# Mutating a helical minibinder against MsrA

The target is bacterial peptide methionine sulfoxide reductase MsrA, an enzyme that repairs oxidized methionine.

Target sequence: MKFVIISLLAQLALSAPVYKKAVFAGGCFWCMEPPFDKQPGVIATISGYSGGESSSATYQDVSSGLTKHIEAIEVTYDPKKVTYKKLLDIFWRQVNPTDSKGQFVDRGYHYTTAIFTTNEKEKTTAEQSKKEVQKYFKRKVITPIIPLKKFYPAEAYHQDYYKKNPIRYKFYRFNSGRDQYLNKIWN

Starting binder, 67 residues: QELTFLERVRLEKAVLRADAREKRRAGRRALASGQGSPEAQAERLRNYLIFERNQALEEEFFDRLEQ

Predicted starting complex, target first:
């Protein structure tokens, strides 16, 4: 009995799930969390900042538009349940990737789109996905594919915003025109 | 304990106003910086005015819900 228990614990440790992370920027990070959170195989989303050179990324500094940081999300996922390609498909269905000056009502560099990649396989997959998605858009898809240097989590009150502030989130998303635009492109 | 609808409206209105104060401070700092070309500065002003318009619409929506 003792050797069977020790062997089972070792097998459970060796079979522990290995999660991966992907980082996307699609404008307001409050709007980006729900479509990923609802995808089976996504373990968590974290709202934050990336693309700038400072470790002092804060909401106020990033919101000024004077840094090179943009609003982004980090998606933690189980690669046995959802692929990086599927996450890219979700991403493209949430954004206007032809807009270099913001997203919908959110104007400014810190609301622009990007795909942050952690390795060459992600880069190659993202580049191919970008070529494939072009056919849905009349204008050139300009979303940059950028090597991830560091992801900076945003302040705690930004996390799970749509769950904490459902009335504001629903009005904000409806008033933004995001869903109306996306329905025209993908339906 | 669950909030009533009006209690939630009031809570979320305070949240949106606090967020707006932070964004307004950041936007006004950016406008005052004078950074970038004249075209970049004009775009920054347009973006700020769009923010204020949308903030006003959102606050009006919450005011009506409170009534």

All structures and binding outcomes here are predictions, with no experimental measurements behind them.

## The site

The binder meets the target with two helices. On helix 1, F5, R8 and E12 lie against the target's N165 to R168 stretch. Binder D19, E22 and K23 gather around target Y59, and farther along, binder A26 and A30 rest on target S64.

On helix 2, binder E43, N47, I50 and N54 follow a target loop that carries K101, V105 and R107. Binder E58, F61 and F62 then cover the target helix bearing I167, R168 and F171.

Each variant is built on the reference, meaning the best design so far, and compared with it. The starting binder is the first reference.

## E58->K

Were the binder to take on E58->K, the predicted result would be a large loss of binding. In the reference, this helix 2 glutamate forms a salt bridge with target R168 and lies against target F171. The variant cannot be placed reliably on the target, so its contacts are unknown. A likely explanation is that lysine turns attraction to the arginine into repulsion.

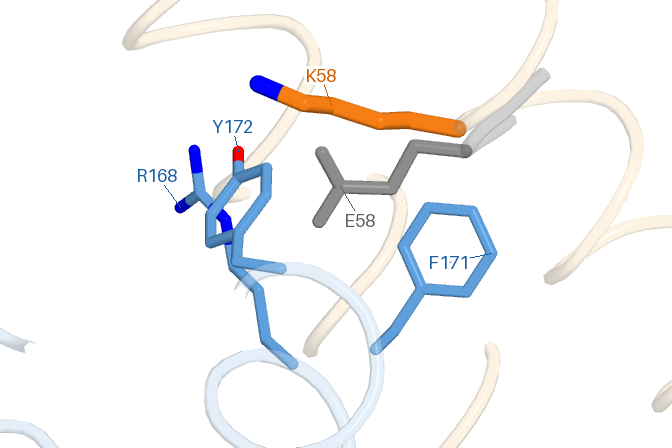
Binder E58->K near target R168, F171 and Y172, with the old side chain in gray, the new one in orange and target residues in blue. Here and below, any dashes link polar atoms that lie close in one sampled model; some don't hold up in repeat predictions, and the text doesn't count them.

## D19->Q

Relative to the reference, D19->Q seems to disfavor complex formation in the model. On helix 1, the aspartate touches target W30, hydrogen-bonds to target Y59 and forms a salt bridge with target R168. Glutamine still reaches W30, but it loses Y59 and offers R168 only a hydrogen bond. A short, charged side chain probably serves these partners better than a longer, neutral amide.

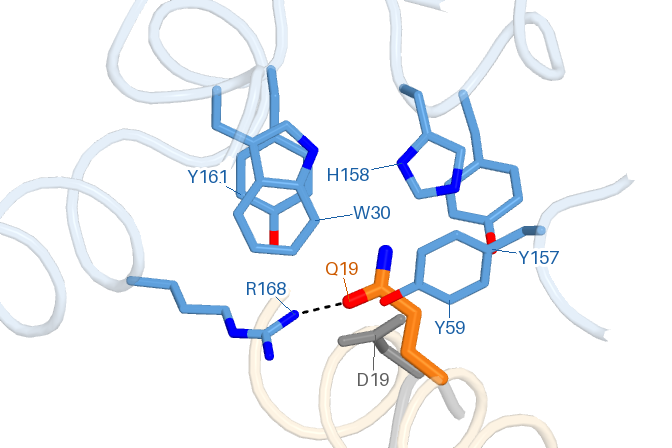
Binder D19->Q among target W30, Y59, Y157, H158, Y161 and R168.

## N54->D

N54->D is expected to weaken binding sharply. The asparagine sits on helix 2 against target V105, and the variant yields no trustworthy bound structure. Aspartate has almost the same shape, which points to chemistry as the cause. It may be costly to strip water from a charge beside a nonpolar valine, or to give up the amide's ability to donate hydrogen bonds.

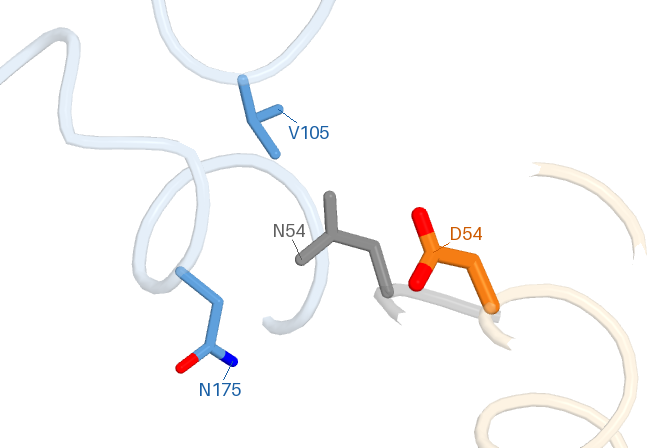
Binder N54->D with target V105 and N175.

## E12->K

For E12->K, the model expects binding to fall steeply. From helix 1, the glutamate contacts target N165 and hydrogen-bonds to the backbone of target I167 and R168. These lie at the start of a helix, where exposed backbone NH groups welcome a negative charge. Lysine cannot accept such bonds, which may be why the variant finds no convincing docked position.

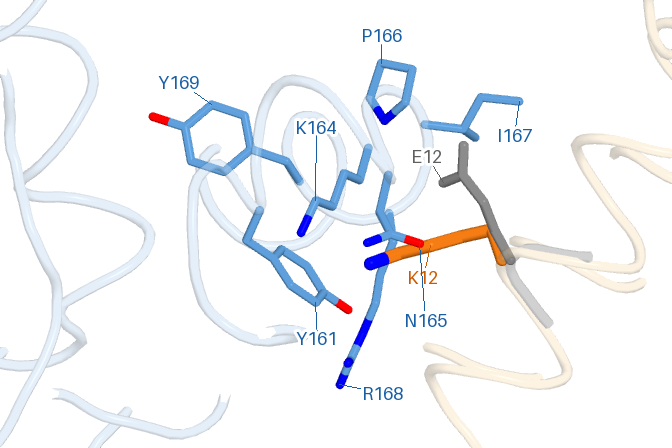
Binder E12->K, overlaid on the reference pose, with target Y161 and K164 through Y169.

## A26->Q

The A26->Q variant is predicted to engage the target far less strongly than the reference does. This helix 1 alanine nestles against target Q60, S63 and S64. Glutamine loses S63, and farther away, binder V15, D19 and E22 lose their packing against target Y161, W30 and Y59, respectively. The larger side chain plausibly nudges the helix out of a close fit.

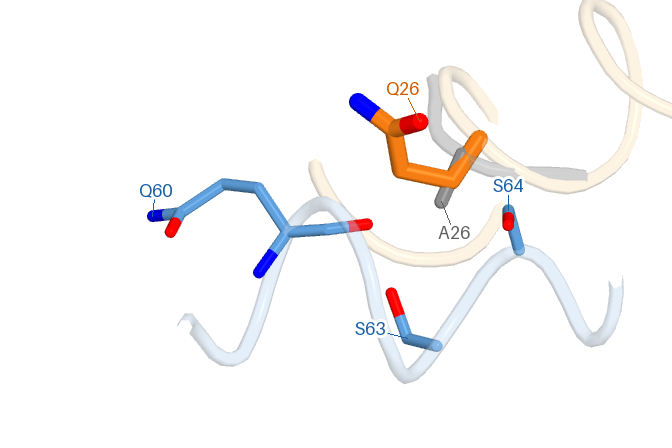
Binder A26->Q beside target Q60, S63 and S64.

## E58->A

With E58->A, predicted binding worsens. Alanine still touches target F171 but cannot pair with target R168, and the salt bridge from binder D19 to that arginine disappears too. The glutamate may therefore help hold R168 where both binder helices can reach it. Removing the charge costs less than reversing it with lysine, as an electrostatic explanation would suggest.

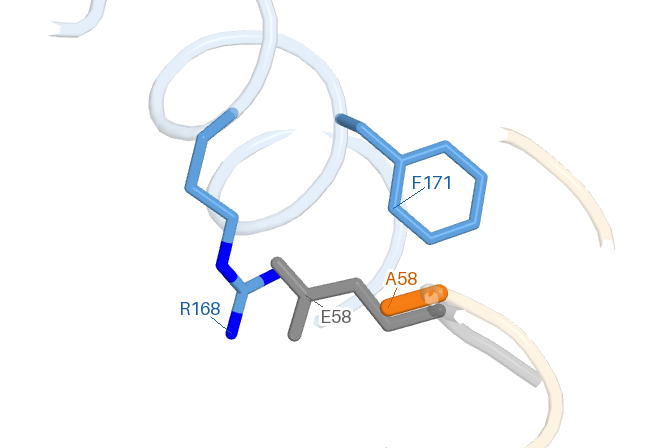
Binder E58->A with target R168 and F171.

## F62->L

Were the binder to take on F62->L, the computed result would be a loss of binding. Near the end of helix 2, the phenylalanine ring covers target I167 and R168, whereas leucine only grazes them. Binder D19 also loses its salt bridge to target R168. Hydrophobic character alone appears insufficient here, and the ring's reach and broad face probably matter.

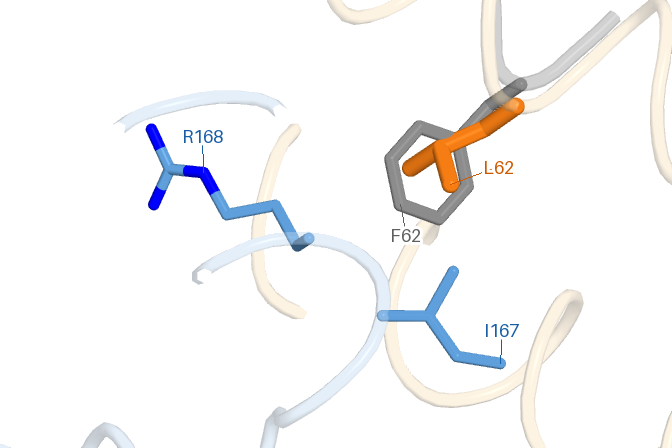
Binder F62->L next to target I167 and R168.

## K23->F

Relative to the reference, K23->F is predicted to disfavor complex formation. The helix 1 lysine lies along target Y59 and hydrogen-bonds to it, although its charge sits near the positive target R168. Phenylalanine leans on target S63 and Y111 instead. Binder D19 also lets go of Y59 and bonds to target Y161. Disturbing the polar network around Y59 seems to outweigh any relief from charge repulsion.

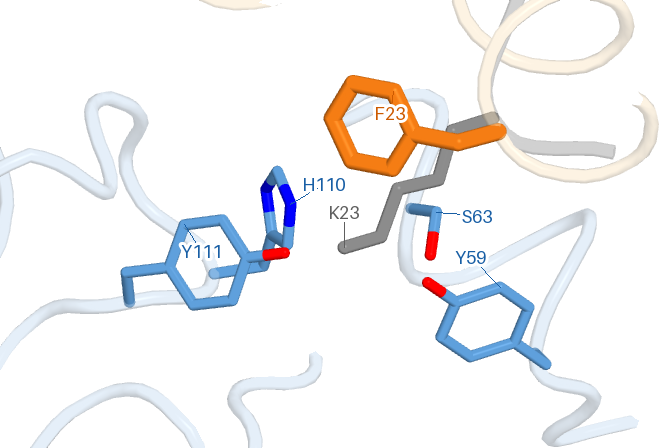
Binder K23->F among target Y59, S63, H110 and Y111.

## N47->E

N47->E is expected to weaken binding greatly. Like the asparagine, this helix 2 glutamate rests on target R107, and it adds a hydrogen bond to the backbone of target G108. However, no salt bridge forms with R107, and binder A26, E43 and N54 lose contact with target Q60, K101 and V105, respectively. The local gain may come at the expense of the wider fit.

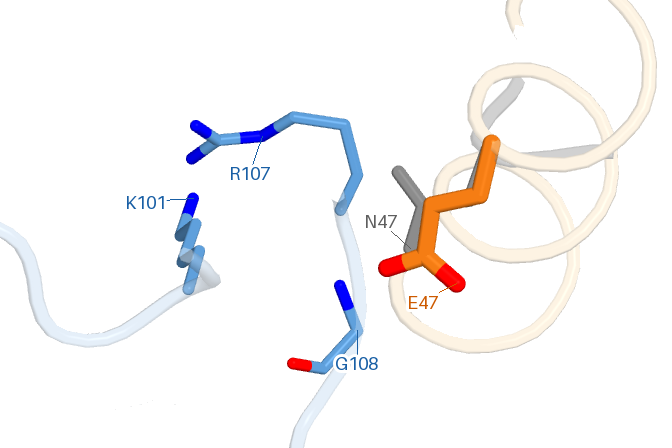
Binder N47->E with target K101, R107 and G108.

## R44->Y

For R44->Y, the model expects binding to fall markedly. The arginine, on helix 2, only brushes target L66. Tyrosine reaches target S64, while binder A26 and A30 both lose that serine and A26 also loses target S63. The ring seems to wedge into space that helix 1 needs for its close approach.

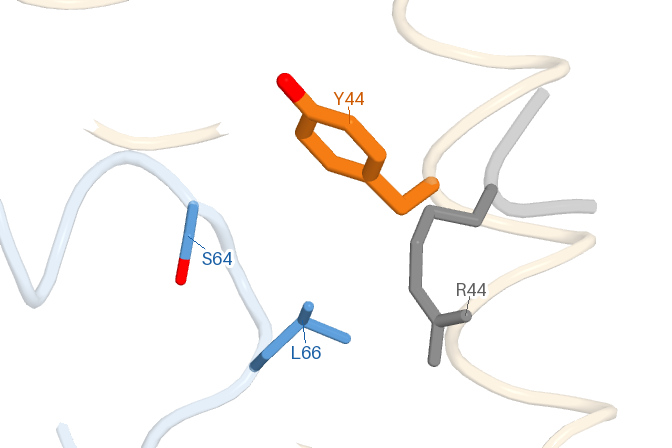
Binder R44->Y near target S64 and L66.

## E12->P

The E12->P variant is modelled as engaging the target much less strongly than the reference does. No dependable complex emerges. Like lysine, proline cannot replace the glutamate's hydrogen bonds to the backbone of target I167 and R168, and it may also distort helix 1. The missing carboxylate is the simplest explanation common to both variants.

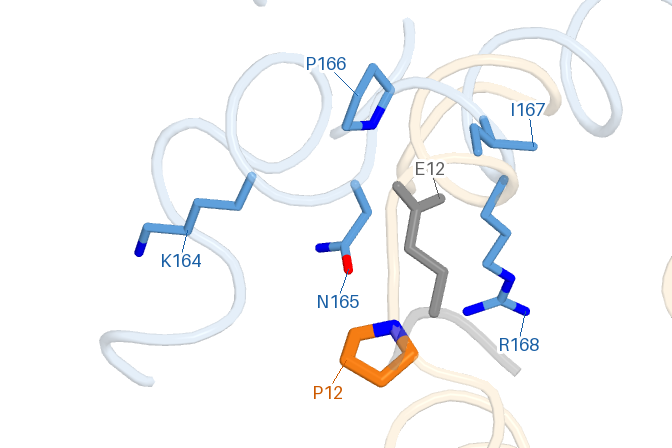
Binder E12->P, overlaid on the reference pose, with target K164 through R168.

## K23->R

With K23->R, predicted binding holds at about the same level. Arginine stays against target Y59, trading the hydrogen bond there for one to target Y111 and adding a salt bridge with target D106. Taken with the phenylalanine result, this suggests that the position suits a long, positive hydrogen-bond donor. The new contacts bring no clear advantage, so the reference keeps lysine.

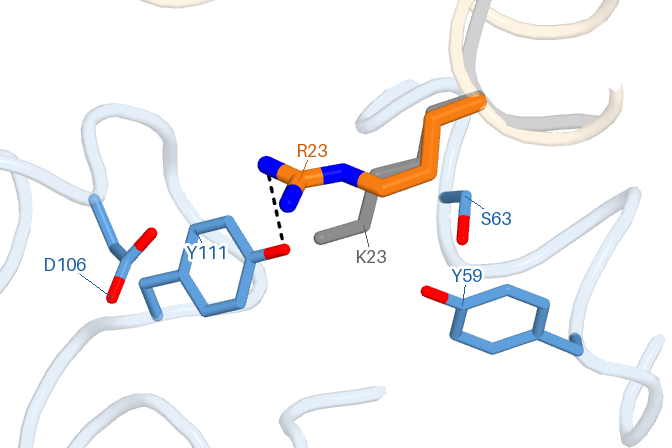
Binder K23->R among target Y59, S63, D106 and Y111.

## L11->K

Were the binder to take on L11->K, the predicted result would be an improvement in binding. Neither side chain at this helix 1 position makes lasting contact with the target, and elsewhere binder E22 loses its packing against target Y59. The contacts do not explain the gain, though lysine may suit an exposed position better than leucine. This variant becomes the reference.

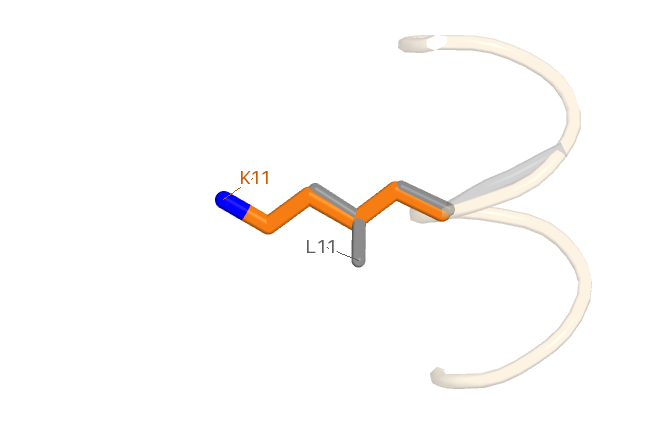
Binder L11->K, with no target residue near enough to be drawn.

## E43->H

Relative to the reference, which now carries K11, E43->H seems to strongly disfavor complex formation in the model. The helix 2 glutamate lies against target K101, which histidine hardly reaches. A negative charge near that lysine may help even without a salt bridge, but so small a contact change does not fully account for so large a loss.

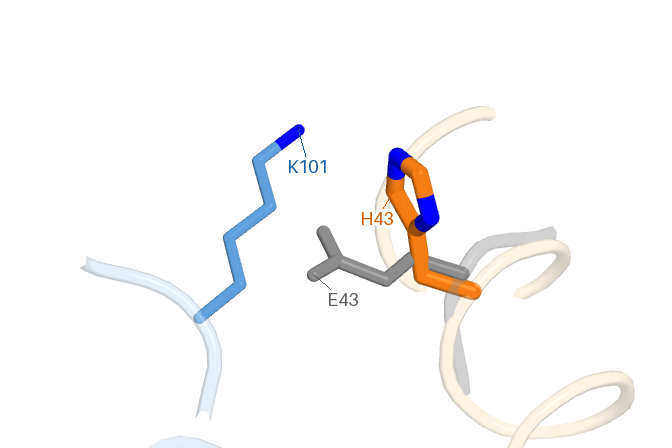
Binder E43->H beside target K101.

## Q55->L

Q55->L is expected to improve binding. The glutamine on helix 2 only skims target R168, and leucine has no persistent target contact. Elsewhere, binder D19 shifts its packing from target Y59 to R168, and binder E22 regains Y59. Binder R29 loses its salt bridge with target D61, while binder E58 stops packing against R168 but stays paired with its charge.

These mixed changes offer no clear cause, although leucine favors helices and may steady the binder's fold. The mutation joins L11->K in the reference.

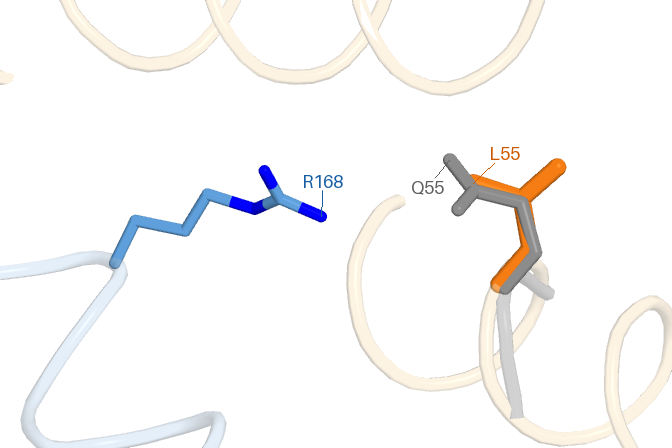
Binder Q55->L near target R168.

## E58->Q

For E58->Q, the model expects binding to fall. Glutamine preserves the glutamate's size and its contact with target F171, but the salt bridge to target R168 becomes a neutral side chain's hydrogen bond. Alongside the lysine and alanine variants, this suggests that the negative charge itself matters. The reference keeps E58.

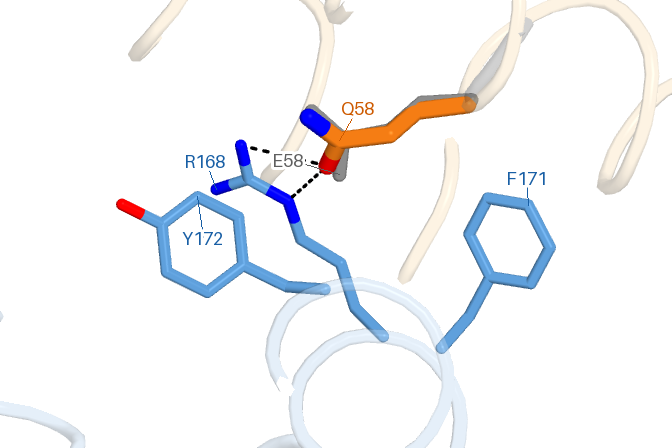
Binder E58->Q with target R168, F171 and Y172.

## The resulting design

The best design overall is L11->K + Q55->L, which is predicted to bind far better than the starting binder and gives a confidently modelled interface.

Final sequence: QELTFLERVRKEKAVLRADAREKRRAGRRALASGQGSPEAQAERLRNYLIFERNLALEEEFFDRLEQ

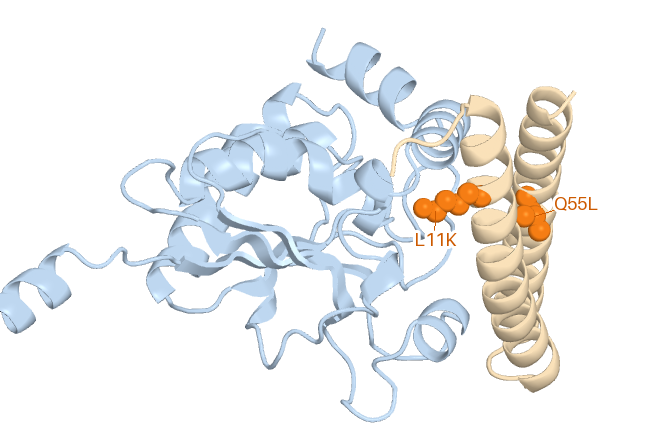
The final complex, with the target in pale blue, the binder in pale orange and the side chains of L11->K + Q55->L as orange spheres.

## What this target wants from a binder

The predictions favor acidic binder side chains around target R168: D19 and E58 to pair with its charge, and E12 to accept hydrogen bonds from the backbone there. They also favor a broad ring at binder position 62, which joins F5 and F61 in covering target I167 and F171.

Near target Y59, lysine and arginine serve about equally at binder position 23, while position 26 appears to need a small side chain. Along the target's K101 to R107 loop, binder E43, N47 and N54 each fare much better than the one alternative tried.

The changes to avoid, according to the predictions, are neutralizing or reversing the interface acids, adding acids at binder positions 47 or 54, placing phenylalanine at 23, and crowding target S63 and S64 from binder positions 26 or 44. The favored design keeps its contact residues and carries K11 and L55, which make no steady contact with the target.